Student: The binder covers a surface of a gammaproteobacterial gamma-glutamylcyclotransferase made of helices and loops, with tyrosines, prolines and acidic side chains. It is a helical minibinder of 77 residues.

Target: MYDSNATEQKLKSDYLFVYGTLRGTCESDAHKEYLRGADFVSPAKIRGKLYLVDYYPGLVLSETEHWALGEVYLIENEAQLHDLDVYEGCAKNSPQPHEYERRIVSAVLSSGENINAWAYIYKQDTSKFKLIESGDFLEK

Starting binder: MREIDQIFEALLERYAGDEEISRRLRRLREIQREFDPESPEDRAMLVAIMKYLAFLRRSGREEQVREYLREALEAFQ

Predicted structure:
């Protein structure tokens, strides 16, 4: 059977929540390459656990115990989002199995307001990875 | 060091004892260095390929590393 209900309109958002190498406060070149032209909106957090997968983290959604800290950006256009999907390995033509999937999450902005944003959620087993207790990739 | 260079170094170290994989990794690195794509899409594709190879290696999918590396090189011919 199919993964998503094809008869329902998928949730959409122009916002992206980033928590790892795509953060503007990271020193990697990924932010400069993949978020060029996107507007920074706010620091933010979502309910979830960050694991140290490699030099980059993986986010697993969780409703009860942990916050993942990050940043919300306003995506410039669909092409930018497609390039991000390619980078994260979950574009339509990316090889299987995917390491991440893009999902809508409820992000809490620094103002306290909630918004719906895209986020890349880790799809593989995290039992062997270190939990980032702070929830902040920059304080791992 | 650029993200892609980190990935290349890690993979070359891991597969130093495998002549075929090492040769193909070096070939892919030559393509990256010699004909670095001008378009953002091509750059994103190369980084995505290298990240996926690292994922396959980390997840213990060793047979898929060899297969995917061959396919990746064909994409740049």
């Amino acid at each position: 059977m199919y993964d998503s209900n094809a008869t329902e309109q998928k949730l959409k958002s122009d916002y992206l929540f980033v928590y790892g190498t795509l953060r503007g406060t990271c020193e990697s070149d990924a932010h400069k390459e993949y978020l060029r032209g996107a507007d920074f909106v706010s620091p933010a957090k979502i309910r979830g656990k960050l694991y140290l997968v490699d030099y980059y983290p993986g986010l697993v959604l969780s409703e009860t115990e942990h916050w993942a800290l990050g940043e919300v950006y306003l995506i410039e256009n669909e092409a930018q989002l497609h390039d991000l999907d390619v980078y994260e390995g979950c574009a339509k033509n990316s090889p299987q199995p995917h390491e991440y999937e893009r999902r809508i999450v409820s992000a809490v902005l620094s103002s306290g307001e909630n918004i719906n944003a895209w986020a890349y959620i880790y799809k593989q087993d995290t039992s062997k990875f270190k939990l980032i207790e702070s929830g902040d990739f920059l304080e791992k | 060091m650029r993200e892609i260079d980190q990935i290349f170094e890690a993979l070359l170290e891991r597969y130093a004892g495998d002549e075929e994989i090492s040769r193909r990794l070096r070939r892919l690195r030559e393509i990256q260095r010699e004909f670095d794509p001008e378009s953002p899409e091509d750059r994103a594709m190369l980084v995505a390929i290298m990240k996926y190879l690292a994922f396959l290696r980390r997840s213990g999918r060793e047979e898929q590393v060899r297969e995917y590396l061959r396919e990746a090189l064909e994409a740049f011919q």

Tutor: The structures and binding outcomes here are all computed predictions, with no affinity measurements behind them.

Student: In the binder's third helix, Ala44 rests on target Tyr34, and Phe55 on target Pro97, Glu99 and Gln124. Would A44S with F55N strengthen the grip?

Tutor: No, the predicted grip is far weaker, and no reliable pose emerges. Both mutations make nonpolar contacts polar, which probably costs packing, but their effects cannot be separated.

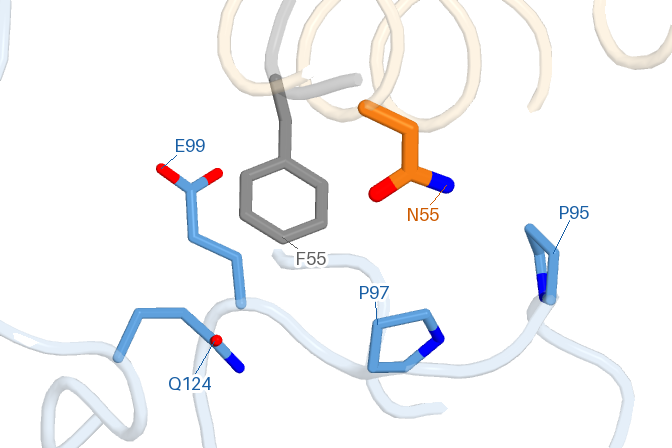
F55N laid onto the earlier pose by target Pro97, Glu99 and Gln124, with the old side chain gray, the new one orange and target residues blue. Throughout, dashed lines are the polar contacts of just the one model drawn; the description keeps to bonds found in a majority of the models.

Student: Gln64, in the binder's fourth helix, grazes target Gln96 and Pro97. Say we make Q64L: gain, loss or no real change?

Tutor: A predicted loss. Leucine makes no lasting contact, so this polar edge may offer it nowhere to bury itself.

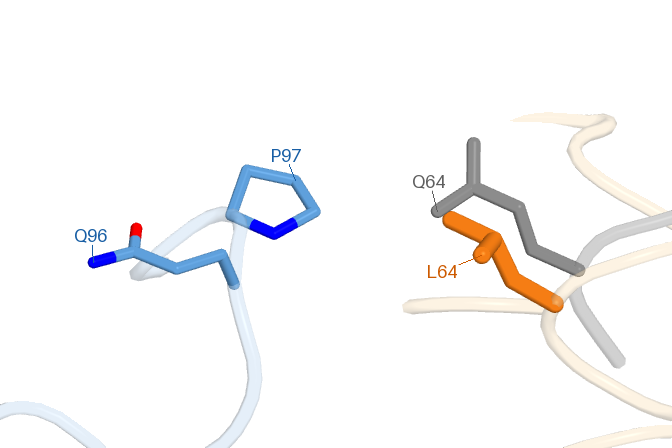
Q64L beside target Gln96 and Pro97.

Student: Binder Lys51, in the third helix, lies against target Tyr87 and forms a salt bridge with Glu88. Does K51N make the association less stable?

Tutor: Yes, far less stable in the prediction, with no convincing pose. Short, neutral asparagine presumably supplies neither lysine's reach along the ring nor its charge.

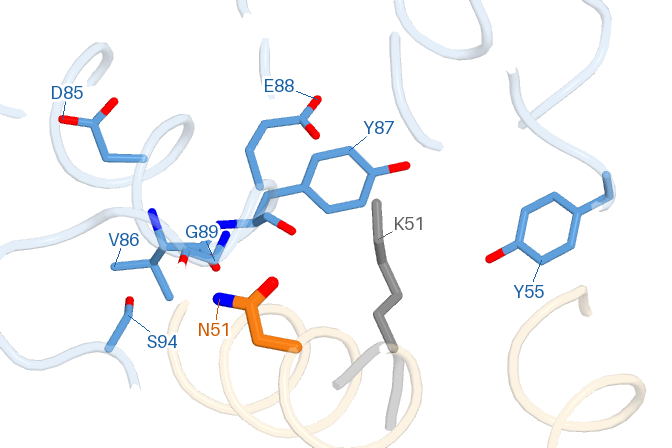
K51N laid onto the earlier pose near target Tyr87 and Glu88.

Student: How does A44L, at the binder alanine touching target Tyr34, compare with the best design so far?

Tutor: It is predicted to outperform it, and we keep it. Leu44 contacts both Glu33 and Tyr34 on the target, and a backbone hydrogen bond links it to Tyr34. The larger nonpolar side chain probably fills space that alanine leaves empty.

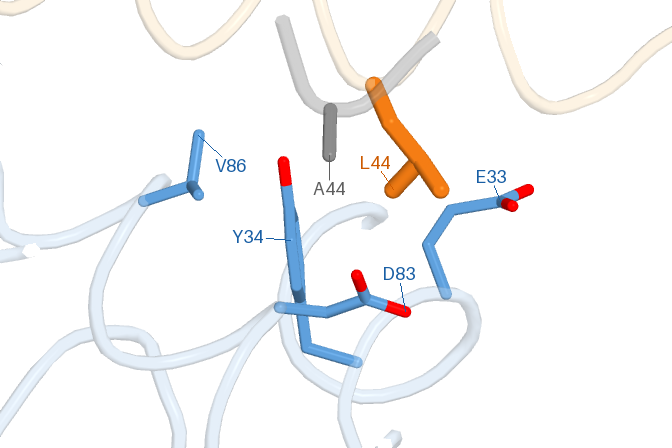
A44L with target Glu33, Tyr34, Asp83 and Val86.

Student: Gln6, in the binder's first helix, has no regular target contact. Does Q6R lose or gain affinity?

Tutor: It gains a lot of predicted affinity and joins A44L. Arg6 lies against target Tyr55, plausibly because a long, positive side chain suits an aromatic ring. Binder Glu3 also gains a hydrogen bond to that tyrosine and packing on Tyr87, although Lys51 loses its salt bridge.

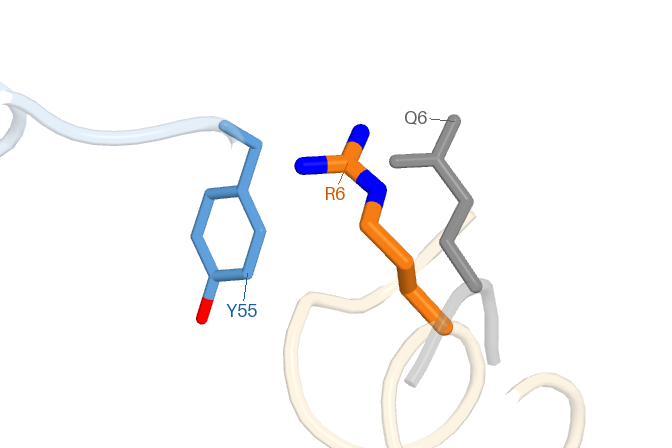
Q6R beside target Tyr55.

Student: Arg2, in the binder's opening loop, only brushes target Asp29. What is the expected effect of R2S?

Tutor: It is expected to diminish binding sharply. Serine still brushes Asp29, but binder Glu3 loses its hydrogen bonds to target Tyr55 and Tyr87. Arginine may help position this end of the binder, or offer attraction to the acidic surface.

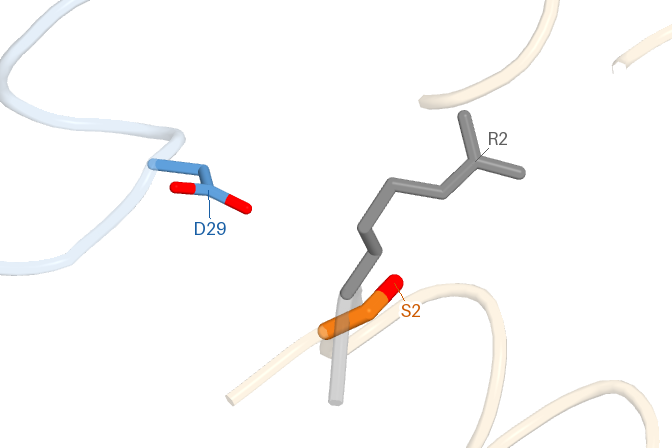
R2S beside target Asp29.

Student: Binder Phe55 sits on target Pro97, Glu99 and Gln124, while Arg57, in the same helix, has no consistent partner. Would F55Y with R57Y tighten the grip?

Tutor: No, the modelled grip weakens greatly. The new tyrosine at 55 keeps the same partners, and the one at 57 finds none. The contacts do not explain this loss.

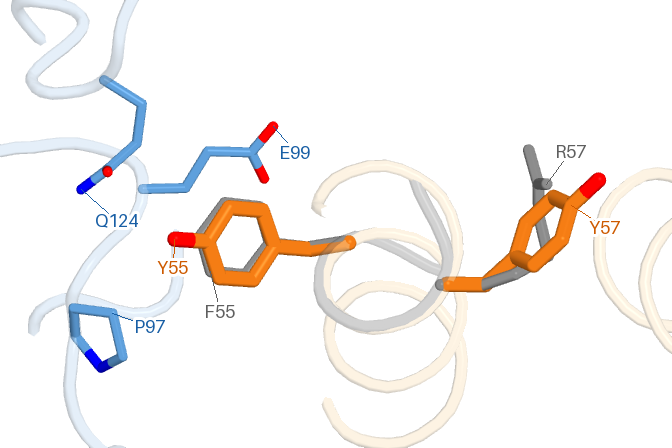
F55Y and R57Y with target Pro97, Glu99 and Gln124.

Student: Say we combine R2S and F55Y, changing the binder residues by target Asp29 and Pro97. Gain, loss or neither?

Tutor: A computed loss, though milder than with R2S alone. Ser2 leaves the target, and Glu3 again loses its hydrogen bonds to the tyrosines. The binder's new tyrosine bonds to the target's Pro97 backbone and touches Glu99, which might partly compensate.

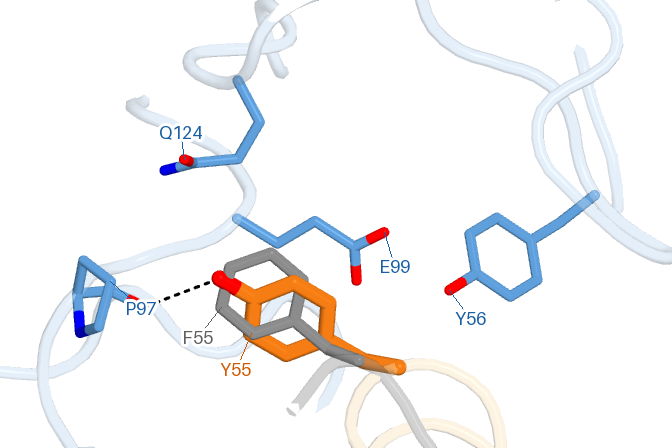
F55Y with target Tyr56, Pro97, Glu99 and Gln124.

Student: Binder Arg58, in the third helix, makes salt bridges to target Asp54 and Glu99, hydrogen bonds to Tyr56 and Lys128, and packs against Val53 and Phe129. Binder Tyr68, in the fourth, touches target Pro95. Does R58Y with Y68I destabilize the association?

Tutor: Yes, it is predicted to be much less stable, and the pose becomes uncertain. Tyrosine cannot replace arginine's salt bridges, which is a likely cause, but Y68I may contribute too.

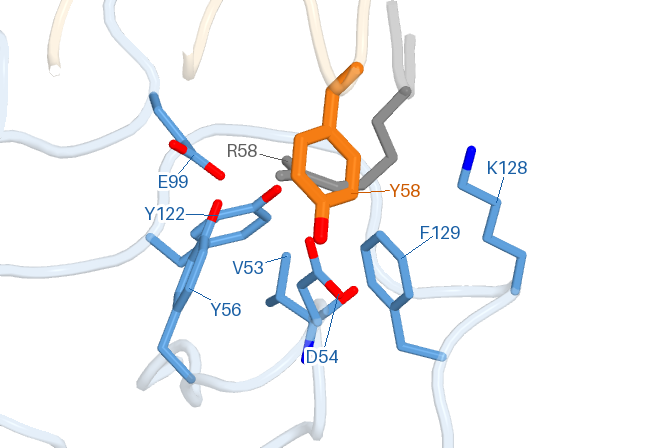
R58Y laid onto the earlier pose among target Asp54, Tyr56, Glu99 and Phe129.

Student: How does R2D, at the binder arginine that skims target Asp29, compare with the best design so far?

Tutor: It falls far short in predicted affinity. Asp2 stays at the fringe of Asp29, and binder Glu3 loses its hold on target Tyr87. Like charges may repel, but neutral serine also fares poorly, so losing arginine may be the shared cause.

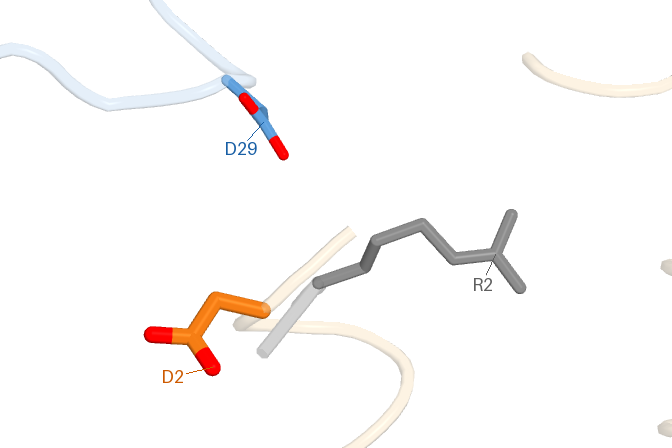
R2D beside target Asp29.

Student: Binder Lys51 currently leans on target Tyr87. Does K51Y lose or gain affinity?

Tutor: It loses much of its predicted affinity and has no dependable pose. Since both a small amide and a bulky ring fare poorly, the site seems to prefer a slender, flexible, positive side chain.

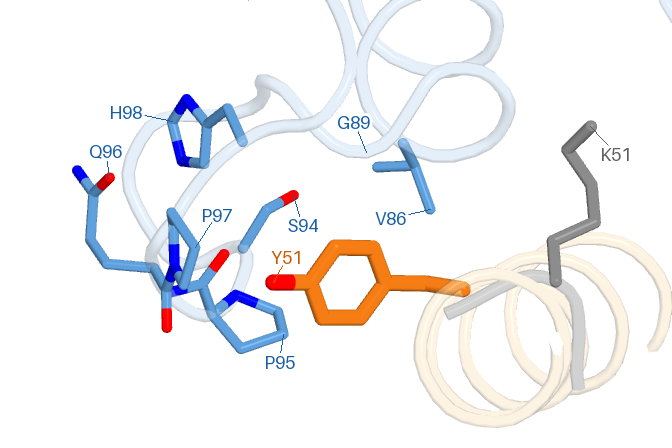
K51Y laid onto the earlier pose near target Val86, Gly89 and Pro95.

Student: Binder Leu44 contacts target Glu33 and Tyr34, and binder Tyr68 contacts Pro95. What is expected from L44M with Y68F?

Tutor: They are expected to enhance binding, and both are carried forward. Met44 keeps those partners and reaches target Asp83, while Phe68 only grazes Pro95. Methionine's flexible reach may help, but neither mutation is tested alone. Binder Glu3 loses its hydrogen bonds to the tyrosines here too, so those bonds cannot fully explain the results at position 2.

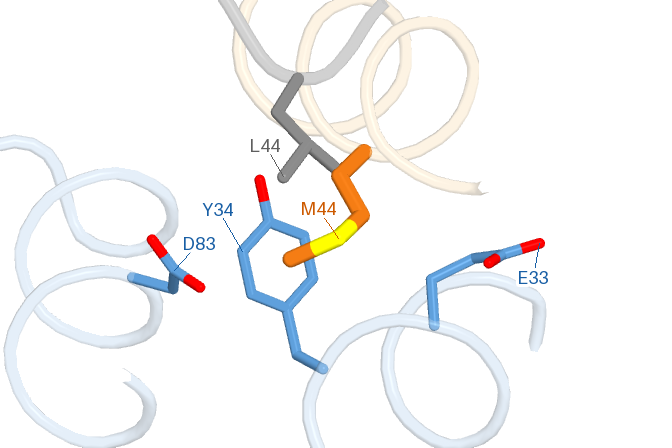
L44M with target Glu33, Tyr34 and Asp83.

Student: Tyr52, in the binder's third helix, rests on target Pro95 and hydrogen bonds to the backbone of Gln96 and Pro97. Would Y52F strengthen the grip?

Tutor: No, the computed grip is much weaker. Phenylalanine still covers Pro95, but the hydrogen bonds vanish with the hydroxyl, which probably anchors this target loop.

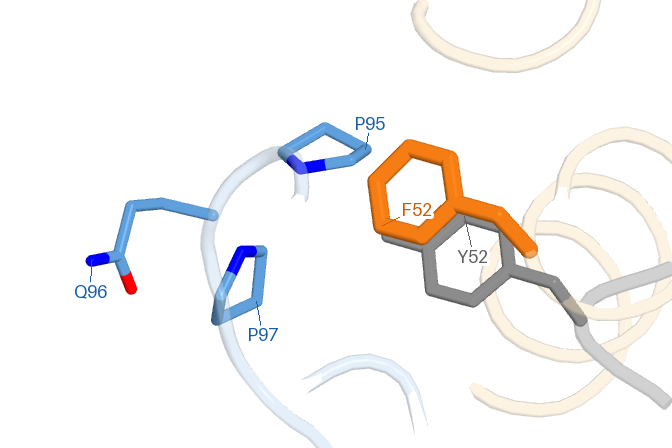
Y52F with target Pro95, Gln96 and Pro97.

Student: Say we make F55R, replacing the binder ring on target Pro97, Glu99 and Gln124. Gain, loss or no real change?

Tutor: A large predicted loss, and the binder shifts. Arginine bonds to the target's Tyr87 backbone and touches Glu88 and Glu99, leaving Pro97 and Gln124. Even beside acidic residues, charge apparently cannot replace the nonpolar ring's fit.

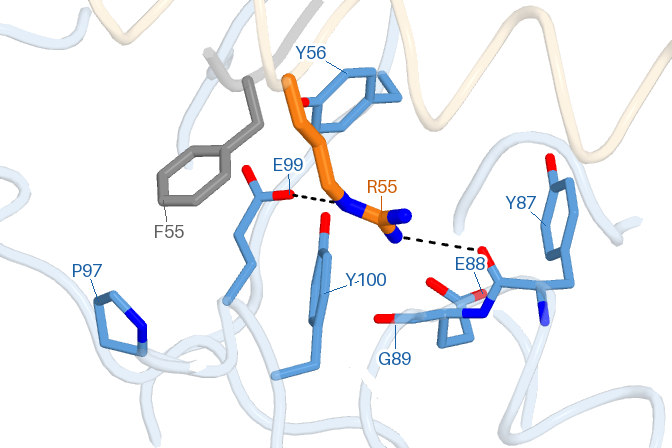
F55R with target Tyr87, Glu88, Pro97 and Glu99.

Student: In the binder's third helix, Ala48 sits against target Val86 and Tyr87, and Arg58 bridges Asp54 and Glu99 while bonding to Val53, Tyr56 and Tyr122. Does A48Q with R58A make the association less stable?

Tutor: Yes, far less stable as modelled, and the pose moves. Gln48 merely brushes target Tyr56, and Ala58 brushes Cys26. Glutamine may crowd a snug site while alanine removes the salt bridges; either could be responsible.

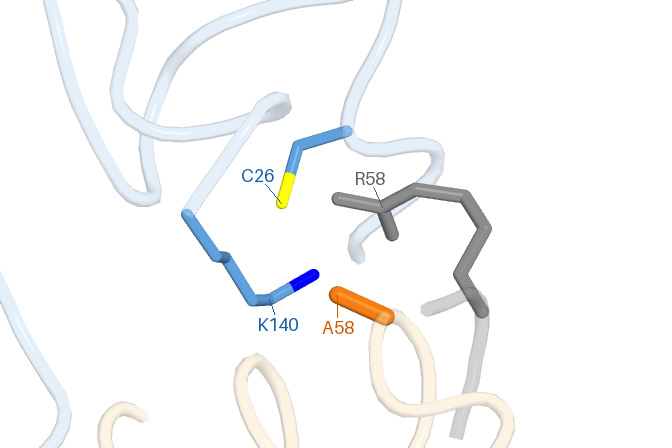
R58A near target Cys26 and Lys140, with the old binder laid onto the new pose.

Student: Binder Met44 touches target Glu33, Tyr34 and Asp83. How does M44W compare with the best design so far?

Tutor: It is predicted to fall far short. Tryptophan keeps those partners, but binder Val47 loses target Ala30, and Tyr52 loses its bond to Pro97. The bulky ring may nudge the helix out of its seat.

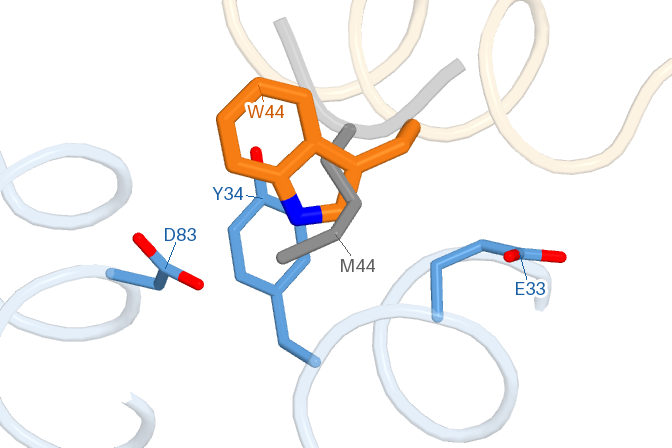
M44W with target Glu33, Tyr34 and Asp83.

Student: Ile7, in the binder's first helix, packs against target Tyr55. Does I7T lose or gain affinity?

Tutor: It loses heavily in predicted affinity. Threonine makes no lasting contact, probably being too short and polar to cover the ring.

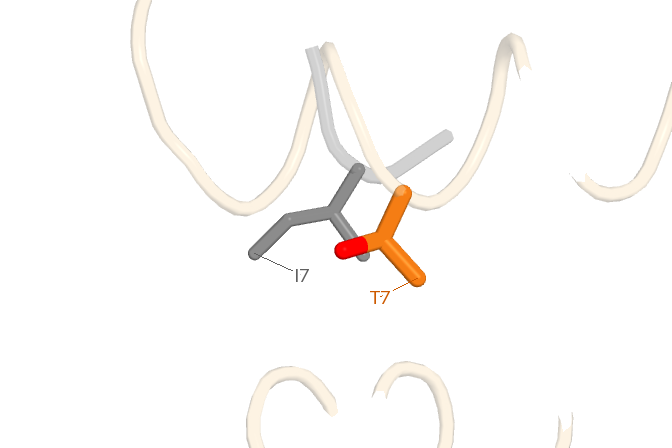
I7T with the old binder laid onto the new pose and no target residue close enough to draw.

Student: Which design is best overall?

Tutor: The one carrying Q6R, A44M and Y68F relative to the start. Its predicted binding is far better, and its interface is modelled with confidence.

Final binder: MREIDRIFEALLERYAGDEEISRRLRRLREIQREFDPESPEDRMMLVAIMKYLAFLRRSGREEQVREFLREALEAFQ

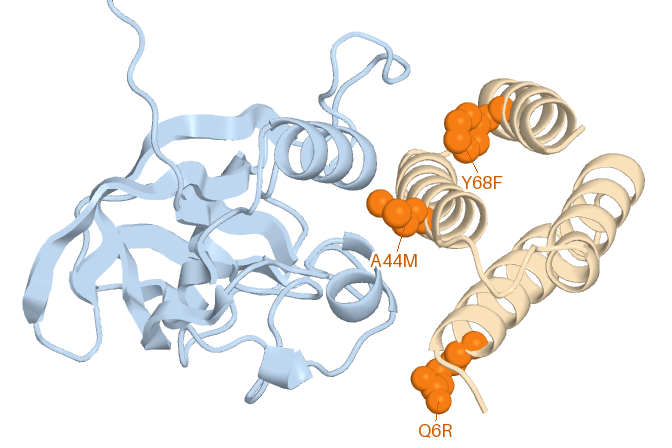
The final complex, with the target pale blue, the binder pale orange and side chains that differ from the start as orange spheres.

Student: What does this target want from a binder?

Tutor: The predictions favor an interface carried by the binder's third helix. They favor a medium-sized nonpolar residue at 44, leucine or methionine, against target Tyr34, and lysine at 51 by Tyr87 and Glu88. Position 52 needs tyrosine's hydroxyl for the backbone of Gln96 and Pro97, and 55 suits phenylalanine over Pro97. Arginine at 58, between Asp54 and Glu99, and a small residue at 48 also look valuable, though both are changed only in paired mutants.

Near the binder's start, they favor isoleucine at 7 against target Tyr55 and arginine at 2 and 6, although neither arginine keeps a steady contact in the final model. They disfavor tryptophan at 44, asparagine or tyrosine at 51, arginine at 55 and leucine at 64, so extra bulk or charge appears useful only where it fits the surface.